Engineer: The target is the hydrogenase 3 maturation endopeptidase HyCI from a Thermoprotei archaeon.

Target sequence: MTSSARRDGERKLEELVARVSQRGGRVLILCIGNPLRGDDAFGYLVYRRLKEMGVSTVIYAGSTPENVMGLIARARPSLLIVVDALMGGRSGELVIASLPEVKSPLPLTTHSLPLDVLVRLAGLRPSQVVVLGAYASRLEFGAKPSDEIVGAAEEAALLLLRALSTCRA

Starting minibinder: NEDGPLDDEELKAFDKMLSRKEKKLENETDSKKRKQHLDNYEHVFKTLIKELKKDPDRGPKLAKKYTKRYDKIREKYKDYVQ

Structure prediction before any mutation:
């Protein structure tokens, strides 16, 4: 993702969150990942940082997002932001993607639940889901997260906090 | 942009989720955690049935199959279904 494309994606996410919040809609953040498998810790690290910053609209699903989909479906969010490690790109690079914009195969996530199935379990339309991911390179059990992933998680958490905060004006 | 009926890969994913939860139910000894597993199982099941209704060809037969499977789970763990 180029610097210009990255900034455009960030701006679009902030604008989407602002629009949803202004209409009285609920924004939920779903963090996925196993902190014991290297860079698969990305979603956990984002979750922990958001909780430290006082964000209450974040759910951590570990490696089994299907276990919280009933809760999400009952909450009826207007926007679901899925935070997960991705495969097949430059390590630590953040990706912001809405599902309707992807015509080729989505970047592979590190969990086995297809994003299309996740959307169905959440009771949402694809247009209500945004993926905020980081490309992983280290996935061995017991490995520490790479410095790139730790940095990406901080950037992602600050982006999400900024997006949620701008809608309070 | 509405999703159509489940394709084979999505159906396999639902089936795997149910199987994984059946194993968790079998291995779980804490009653609160069993209740949680049963609630999650039910949500996956109900979503699957809803999606199968979109498929007039395969949906009815598959819905019967998964409903029978769900009924066995409810009976086996009926003490935790309150």
């Amino acid at each position: 993702m180029t610097s210009s494309a990255r900034r455009d994606g960030e701006r679009k996410l902030e604008e989407l969150v602002a629009r949803v919040s202004q209409r009285g809609g609920r924004v939920l953040i779903l963090c996925i990942g196993n902190p014991l498998r290297g860079d698969d810790a990305f979603g956990y690290l984002v979750y922990r940082r958001l909780k430290e910053m006082g964000v209450s609209t974040v759910i951590y699903a570990g490696s089994t997002p299907e276990n919280v989909m009933g809760l999400i479906a009952r909450a009826r969010p207007s926007l679901l932001i899925v935070v997960d490690a991705l495969m097949g790109g430059r390590s630590g690079e953040l990706v912001i993607a809405s599902l309707p914009e992807v015509k080729s195969p989505l970047p592979l996530t590190t969990h086995s639940l297809p994003l299309d199935v996740l959307v169905r379990l959440a009771g949402l339309r694809p247009s209500q889901v945004v993926v905020l991911g980081a490309y992983a390179s280290r996935l061995e059990f017991g490995a520490k997260p790479s410095d790139e992933i730790v940095g990406a998680a901080e950037e992602a958490a600050l982006l999400l906090l900024r997006a949620l905060s701008t809608c309070r004006a | 942009n509405e999703d159509g009926p489940l394709d084979d890969e999505e159906l396999k994913a639902f089936d795997k989720m149910l199987s994984r939860k059946e194993k968790k139910l079998e291995n779980e000894t804490d009653s609160k955690k069993r209740k949680q597993h049963l609630d999650n199982y039910e949500h996956v099941f109900k979503t699957l049935i809803k999606e199968l209704k979109k498929d007039p060809d395969r949906g009815p037969k598959l819905a019967k199959k998964y409903t029978k499977r769900y009924d066995k789970i409810r009976e086996k763990y009926k003490d935790y279904v309150q």

Analyst: Every structure and every change in binding discussed here is computed, not measured.

Engineer: What does R20K do in the binder's first helix?

Analyst: It ranks about the same, so the starting design remains the parent. R20 forms a salt bridge with the target's E66, which lysine only grazes, and the binder's N40 loses its hydrogen bond to the target's N67 backbone. That salt bridge seems to contribute little.

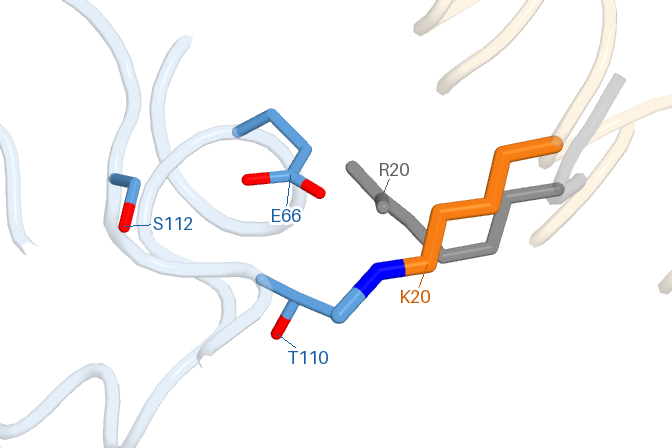
R20K beside target E66, T110 and S112, with the old side chain gray, the new one orange and target residues blue. In every panel, a dashed line is a polar contact in that particular model; only those that persist from model to model count as bonds in the text.

Engineer: And F14Y, in the same helix?

Analyst: That is a large predicted loss. F14 rests against the target's hydrophobic V117 and L121, whereas the tyrosine mutant cannot be placed reliably. The added hydroxyl may be too bulky or too polar for this patch.

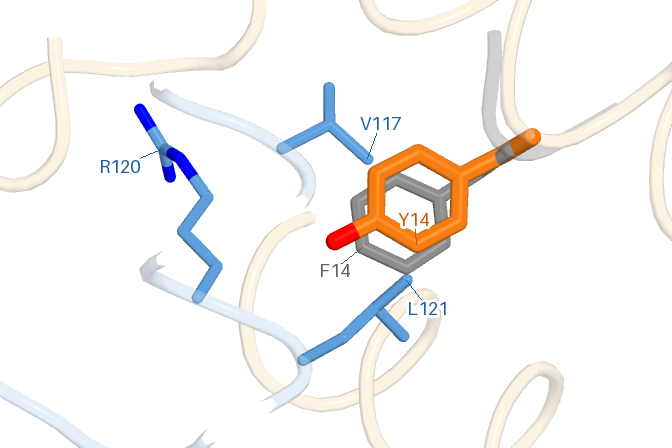
F14Y with target V117, R120 and L121.

Engineer: How does L6P fare, in the N-terminal loop?

Analyst: It ranks better and becomes the parent. Leucine and proline both lie against the target's R120, so the contacts don't explain the gain. Proline restricts the backbone and may hold the loop in a shape suited to binding.

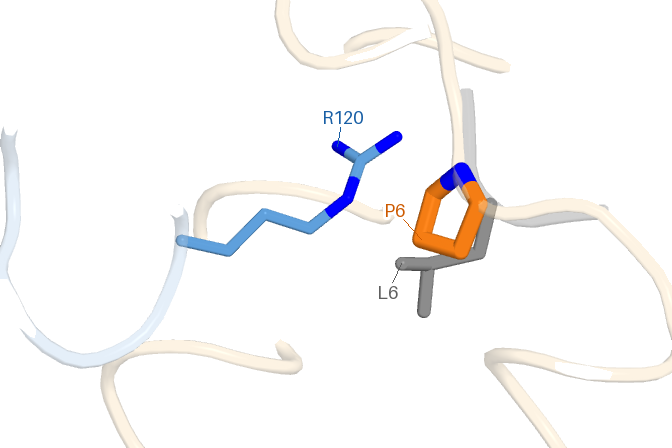
L6P with target R120.

Engineer: What if that proline changes again, with P6R?

Analyst: The mutant falls far behind in the prediction. Arginine finds no stable partner where proline touched R120. The binder's N1 also loses a backbone hydrogen bond to R120, F14 loses touch with that residue, and E2 leaves the target's P126. A flexible, positive side chain beside R120 plausibly unsettles the loop.

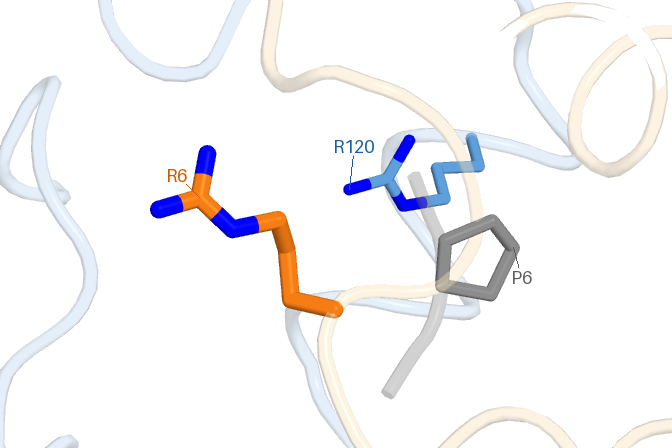
P6R with target R120.

Engineer: What about M17R, in the first helix?

Analyst: It is predicted to bind much more weakly. M17 nestles among the target's E66, L113 and L121. Arginine makes no lasting contact, and the binder adopts a different pose. Despite the nearby glutamate, this spot appears to need a nonpolar side chain.

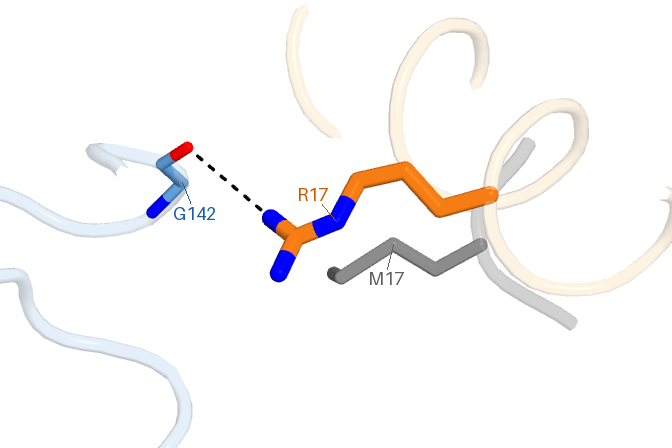
M17R near target G142, with the parent binder overlaid on the mutant's pose.

Engineer: And P6W, back in the loop?

Analyst: It ranks far worse. Proline's contact with R120 gives way to a complex too uncertain to interpret. Since leucine is accommodated here, tryptophan may simply be too large.

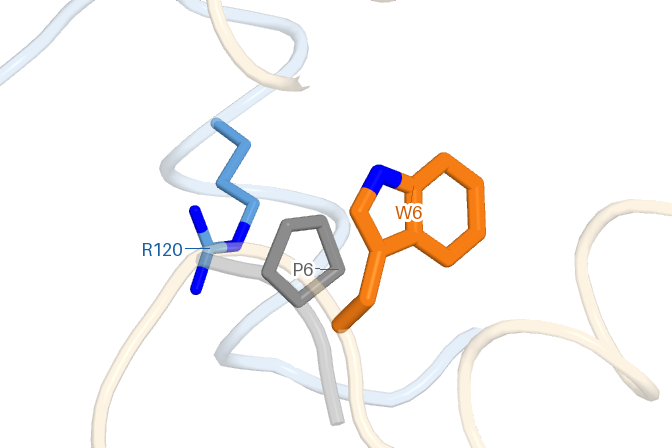
P6W near target R120, with the mutant overlaid on the parent's pose.

Engineer: What happens with T47Q, in the second helix?

Analyst: The predicted loss is large. T47 sits against the target's R120 and L121; glutamine still touches L121 and forms a hydrogen bond to the R120 backbone. A compact side chain probably fits better, and a new hydrogen bond is no guarantee of a gain.

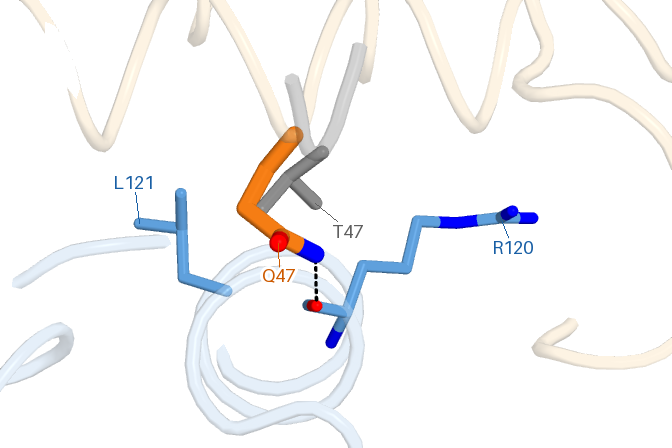
T47Q with target R120 and L121.

Engineer: How about E10S, in the first helix?

Analyst: It is predicted to be tolerated, with no real gain, so the parent stays. E10 touches the target's V117 and forms a salt bridge with R120, but also sits close to the negative D116. Serine trades all this for a hydrogen bond to D116, and the lost attraction and relieved repulsion may roughly cancel.

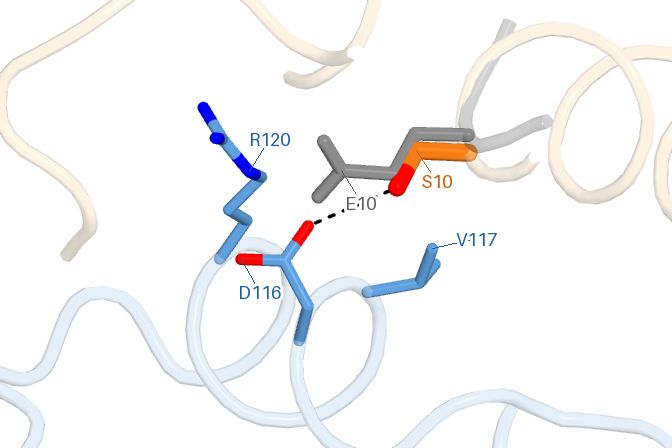
E10S with target D116, V117 and R120.

Engineer: Where does N40F, in the second helix, land?

Analyst: Far behind the parent in the prediction. N40 leans on the target's N67 and hydrogen-bonds to its backbone. Phenylalanine lies against E66 instead, and the binder's M17 loses its E66 contact. Because that hydrogen bond also vanishes in R20K at no evident cost, the ring's bulk is the likelier problem.

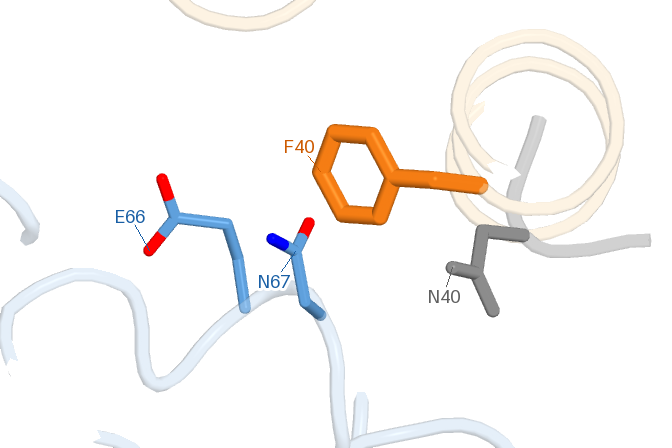
N40F with target E66 and N67.

Engineer: And H43N, a turn further along?

Analyst: It is predicted to be very damaging. H43 covers the target's M69 and G70 and hydrogen-bonds to the L121 backbone, while asparagine seems too small to keep hold of any of them. The binder's F14 loses its R120 contact too, and a new salt bridge from K21 to the target's E66 does not compensate.

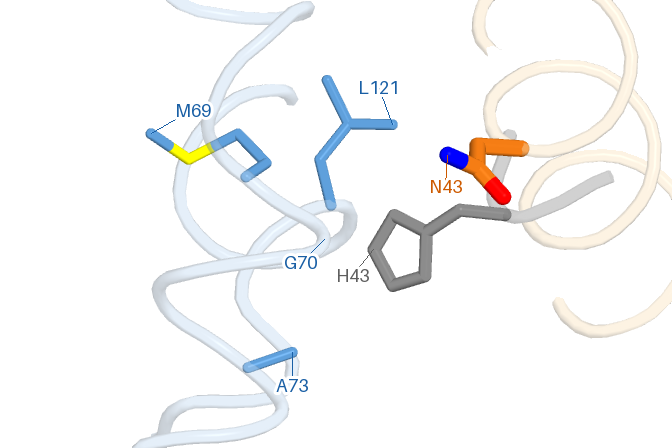
H43N with target M69, G70, A73 and L121.

Engineer: What does F14L give?

Analyst: A predicted loss. In this parent, F14 reaches the target's R120 as well as V117 and L121. Leucine keeps the hydrophobic contacts but misses R120, suggesting that it fills the space less completely.

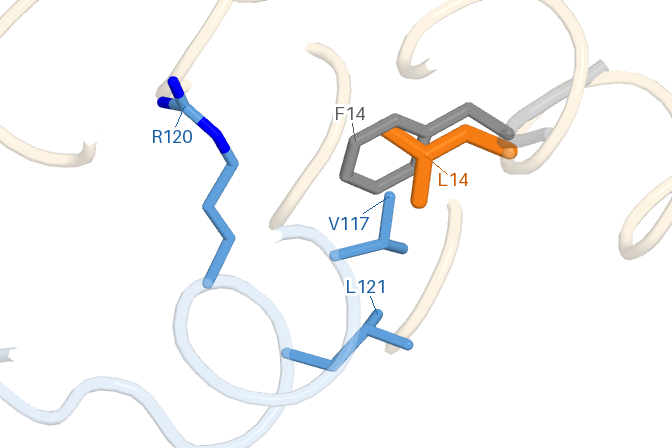
F14L with target V117, R120 and L121.

Engineer: What about P5A, in the loop?

Analyst: It ranks worse. Either residue only brushes R120, but with alanine the binder's N1 loses its backbone hydrogen bond to R120 and E2 leaves the target's P126. P5 probably helps indirectly, by shaping the loop.

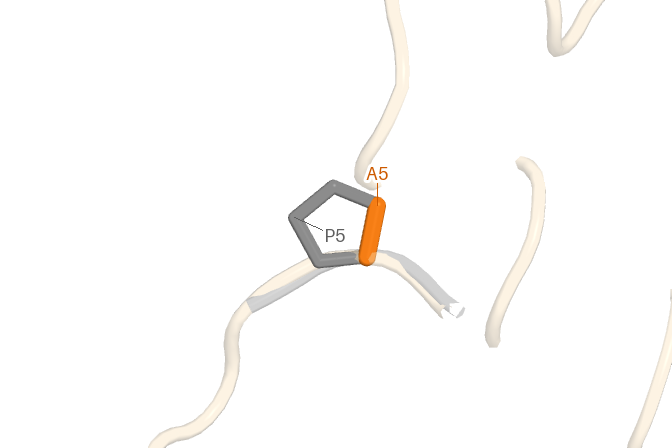
P5A, with no target residue near enough to be drawn.

Engineer: And D3L, nearer the N-terminus?

Analyst: This one comes out ahead in the prediction and becomes the parent, with P6 retained. D3 has no consistent contact, whereas leucine settles against the target's D116, V119, R120 and P126. The added nonpolar packing apparently outweighs the loss of N1's hydrogen bond and E2's contact with P126. Removing a negative charge near D116 may also help.

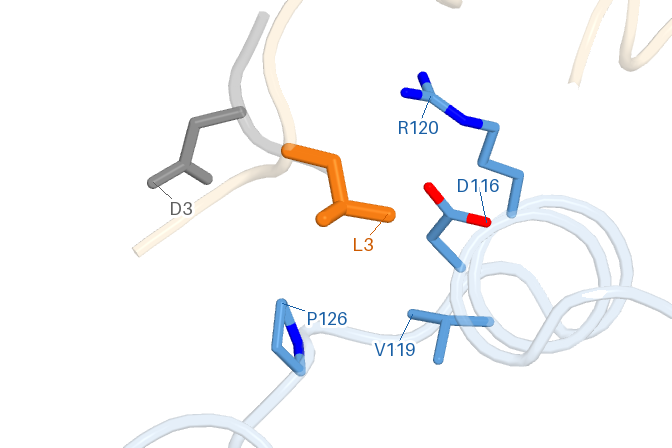
D3L with target D116, V119, R120 and P126.

Engineer: How does F14L do on this new parent?

Analyst: Again it is predicted to bind more weakly. Leucine retains V117 and L121 but not R120, so the altered loop does not remove the preference for phenylalanine.

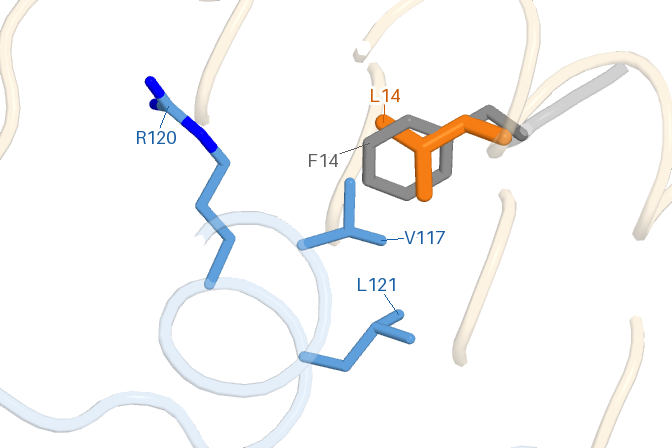
F14L in the L3 background, with target V117, R120 and L121.

Engineer: What about K21R, in the first helix?

Analyst: The ranking is essentially unchanged, and the parent keeps lysine. K21 touches the target's E66 and hydrogen-bonds to N67. Arginine preserves only the hydrogen bond, so the E66 contact looks dispensable.

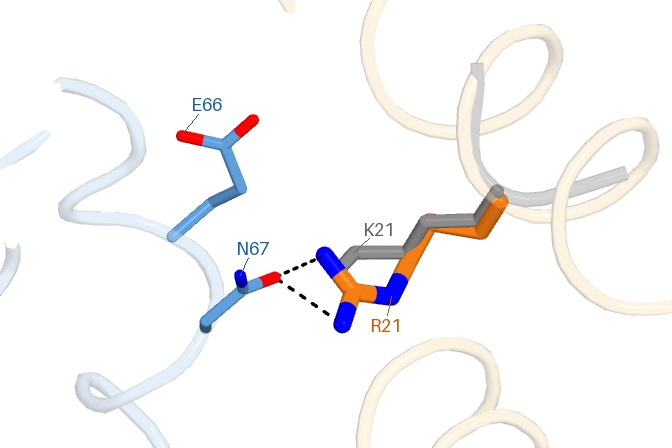
K21R with target E66 and N67.

Engineer: And F14M?

Analyst: It comes out behind in the prediction. Methionine holds on to V117 but lets go of R120 and L121. A flexible hydrophobic chain seems a poor substitute for the broad, rigid ring.

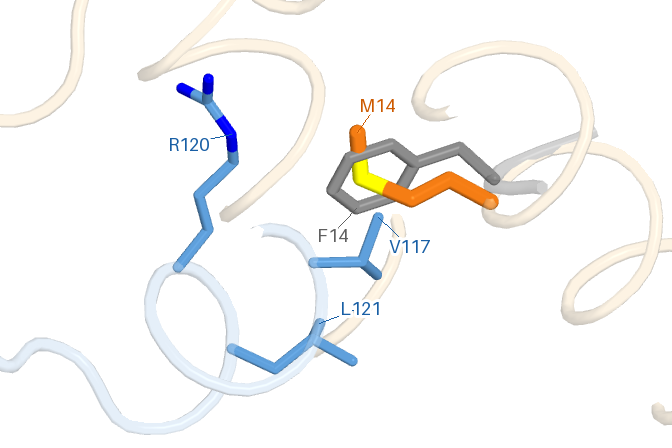
F14M with target V117, R120 and L121.

Engineer: What is the effect of H43F?

Analyst: It ranks level with the parent, so histidine stays. Phenylalanine gives up the hydrogen bond to the L121 backbone but touches the target's M69, G70, A73 and L121, while the binder's F14 loses contact with L121. Taken with H43N, this suggests that a ring covering this surface can make up for the hydrogen bond.

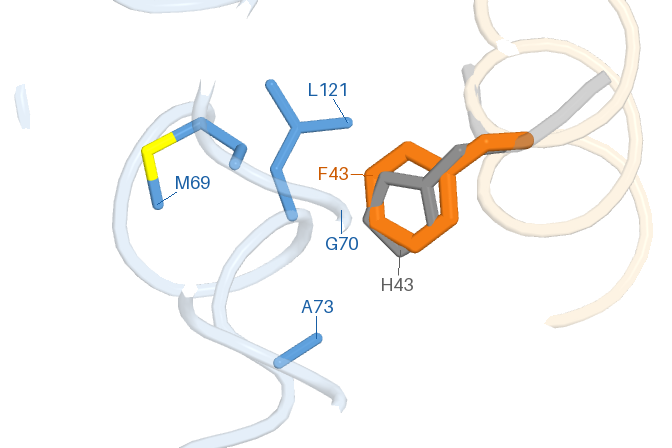
H43F with target M69, G70, A73 and L121.

Engineer: And F14R?

Analyst: It ranks far worse. The ring's contacts with V117, R120 and L121 are replaced by no dependable binding arrangement. A positive charge on a hydrophobic patch, next to R120, is a likely cause.

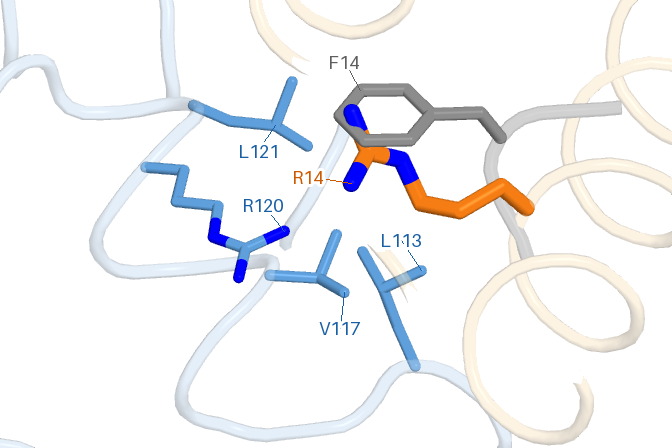
F14R with target L113, V117, R120 and L121.

Engineer: Which design is best overall?

Analyst: The one carrying L6P and D3L. It ranks far better than the starting design, and its interface is predicted with confidence.

Final sequence: NELGPPDDEELKAFDKMLSRKEKKLENETDSKKRKQHLDNYEHVFKTLIKELKKDPDRGPKLAKKYTKRYDKIREKYKDYVQ

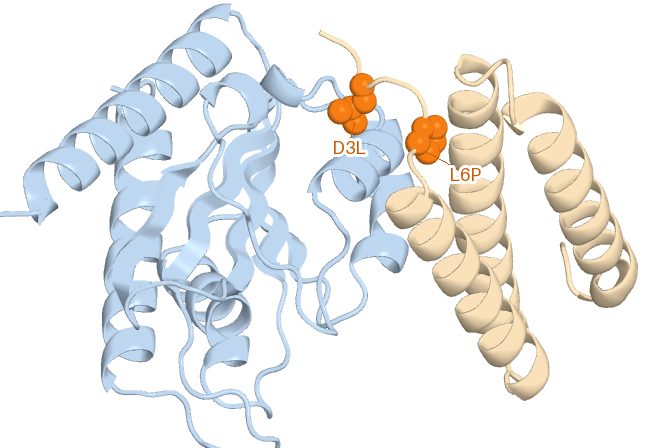
The final complex, with the target pale blue, the binder pale orange and the side chains that differ from the start as orange spheres.

Engineer: So what does this target want from a binder?

Analyst: The predictions favor close nonpolar packing around the target's L113, V117, R120 and L121. On the binder, that means phenylalanine at 14, methionine at 17 and a compact residue such as threonine at 47. Position 43 favors a ring, histidine or phenylalanine, over the target's M69 and G70, and position 40 favors asparagine beside N67. In the loop, leucine at 3 reaches the target's V119 and P126, while prolines at 5 and 6 probably steady the backbone near R120.

The charged binder positions 10, 20 and 21 look more forgiving, though each is tested with only one substitute. The predictions argue against arginine at 6, 14 or 17, tyrosine or slimmer hydrophobic residues at 14, tryptophan at 6, extra bulk at 40 or 47, and shrinking the side chain at 43.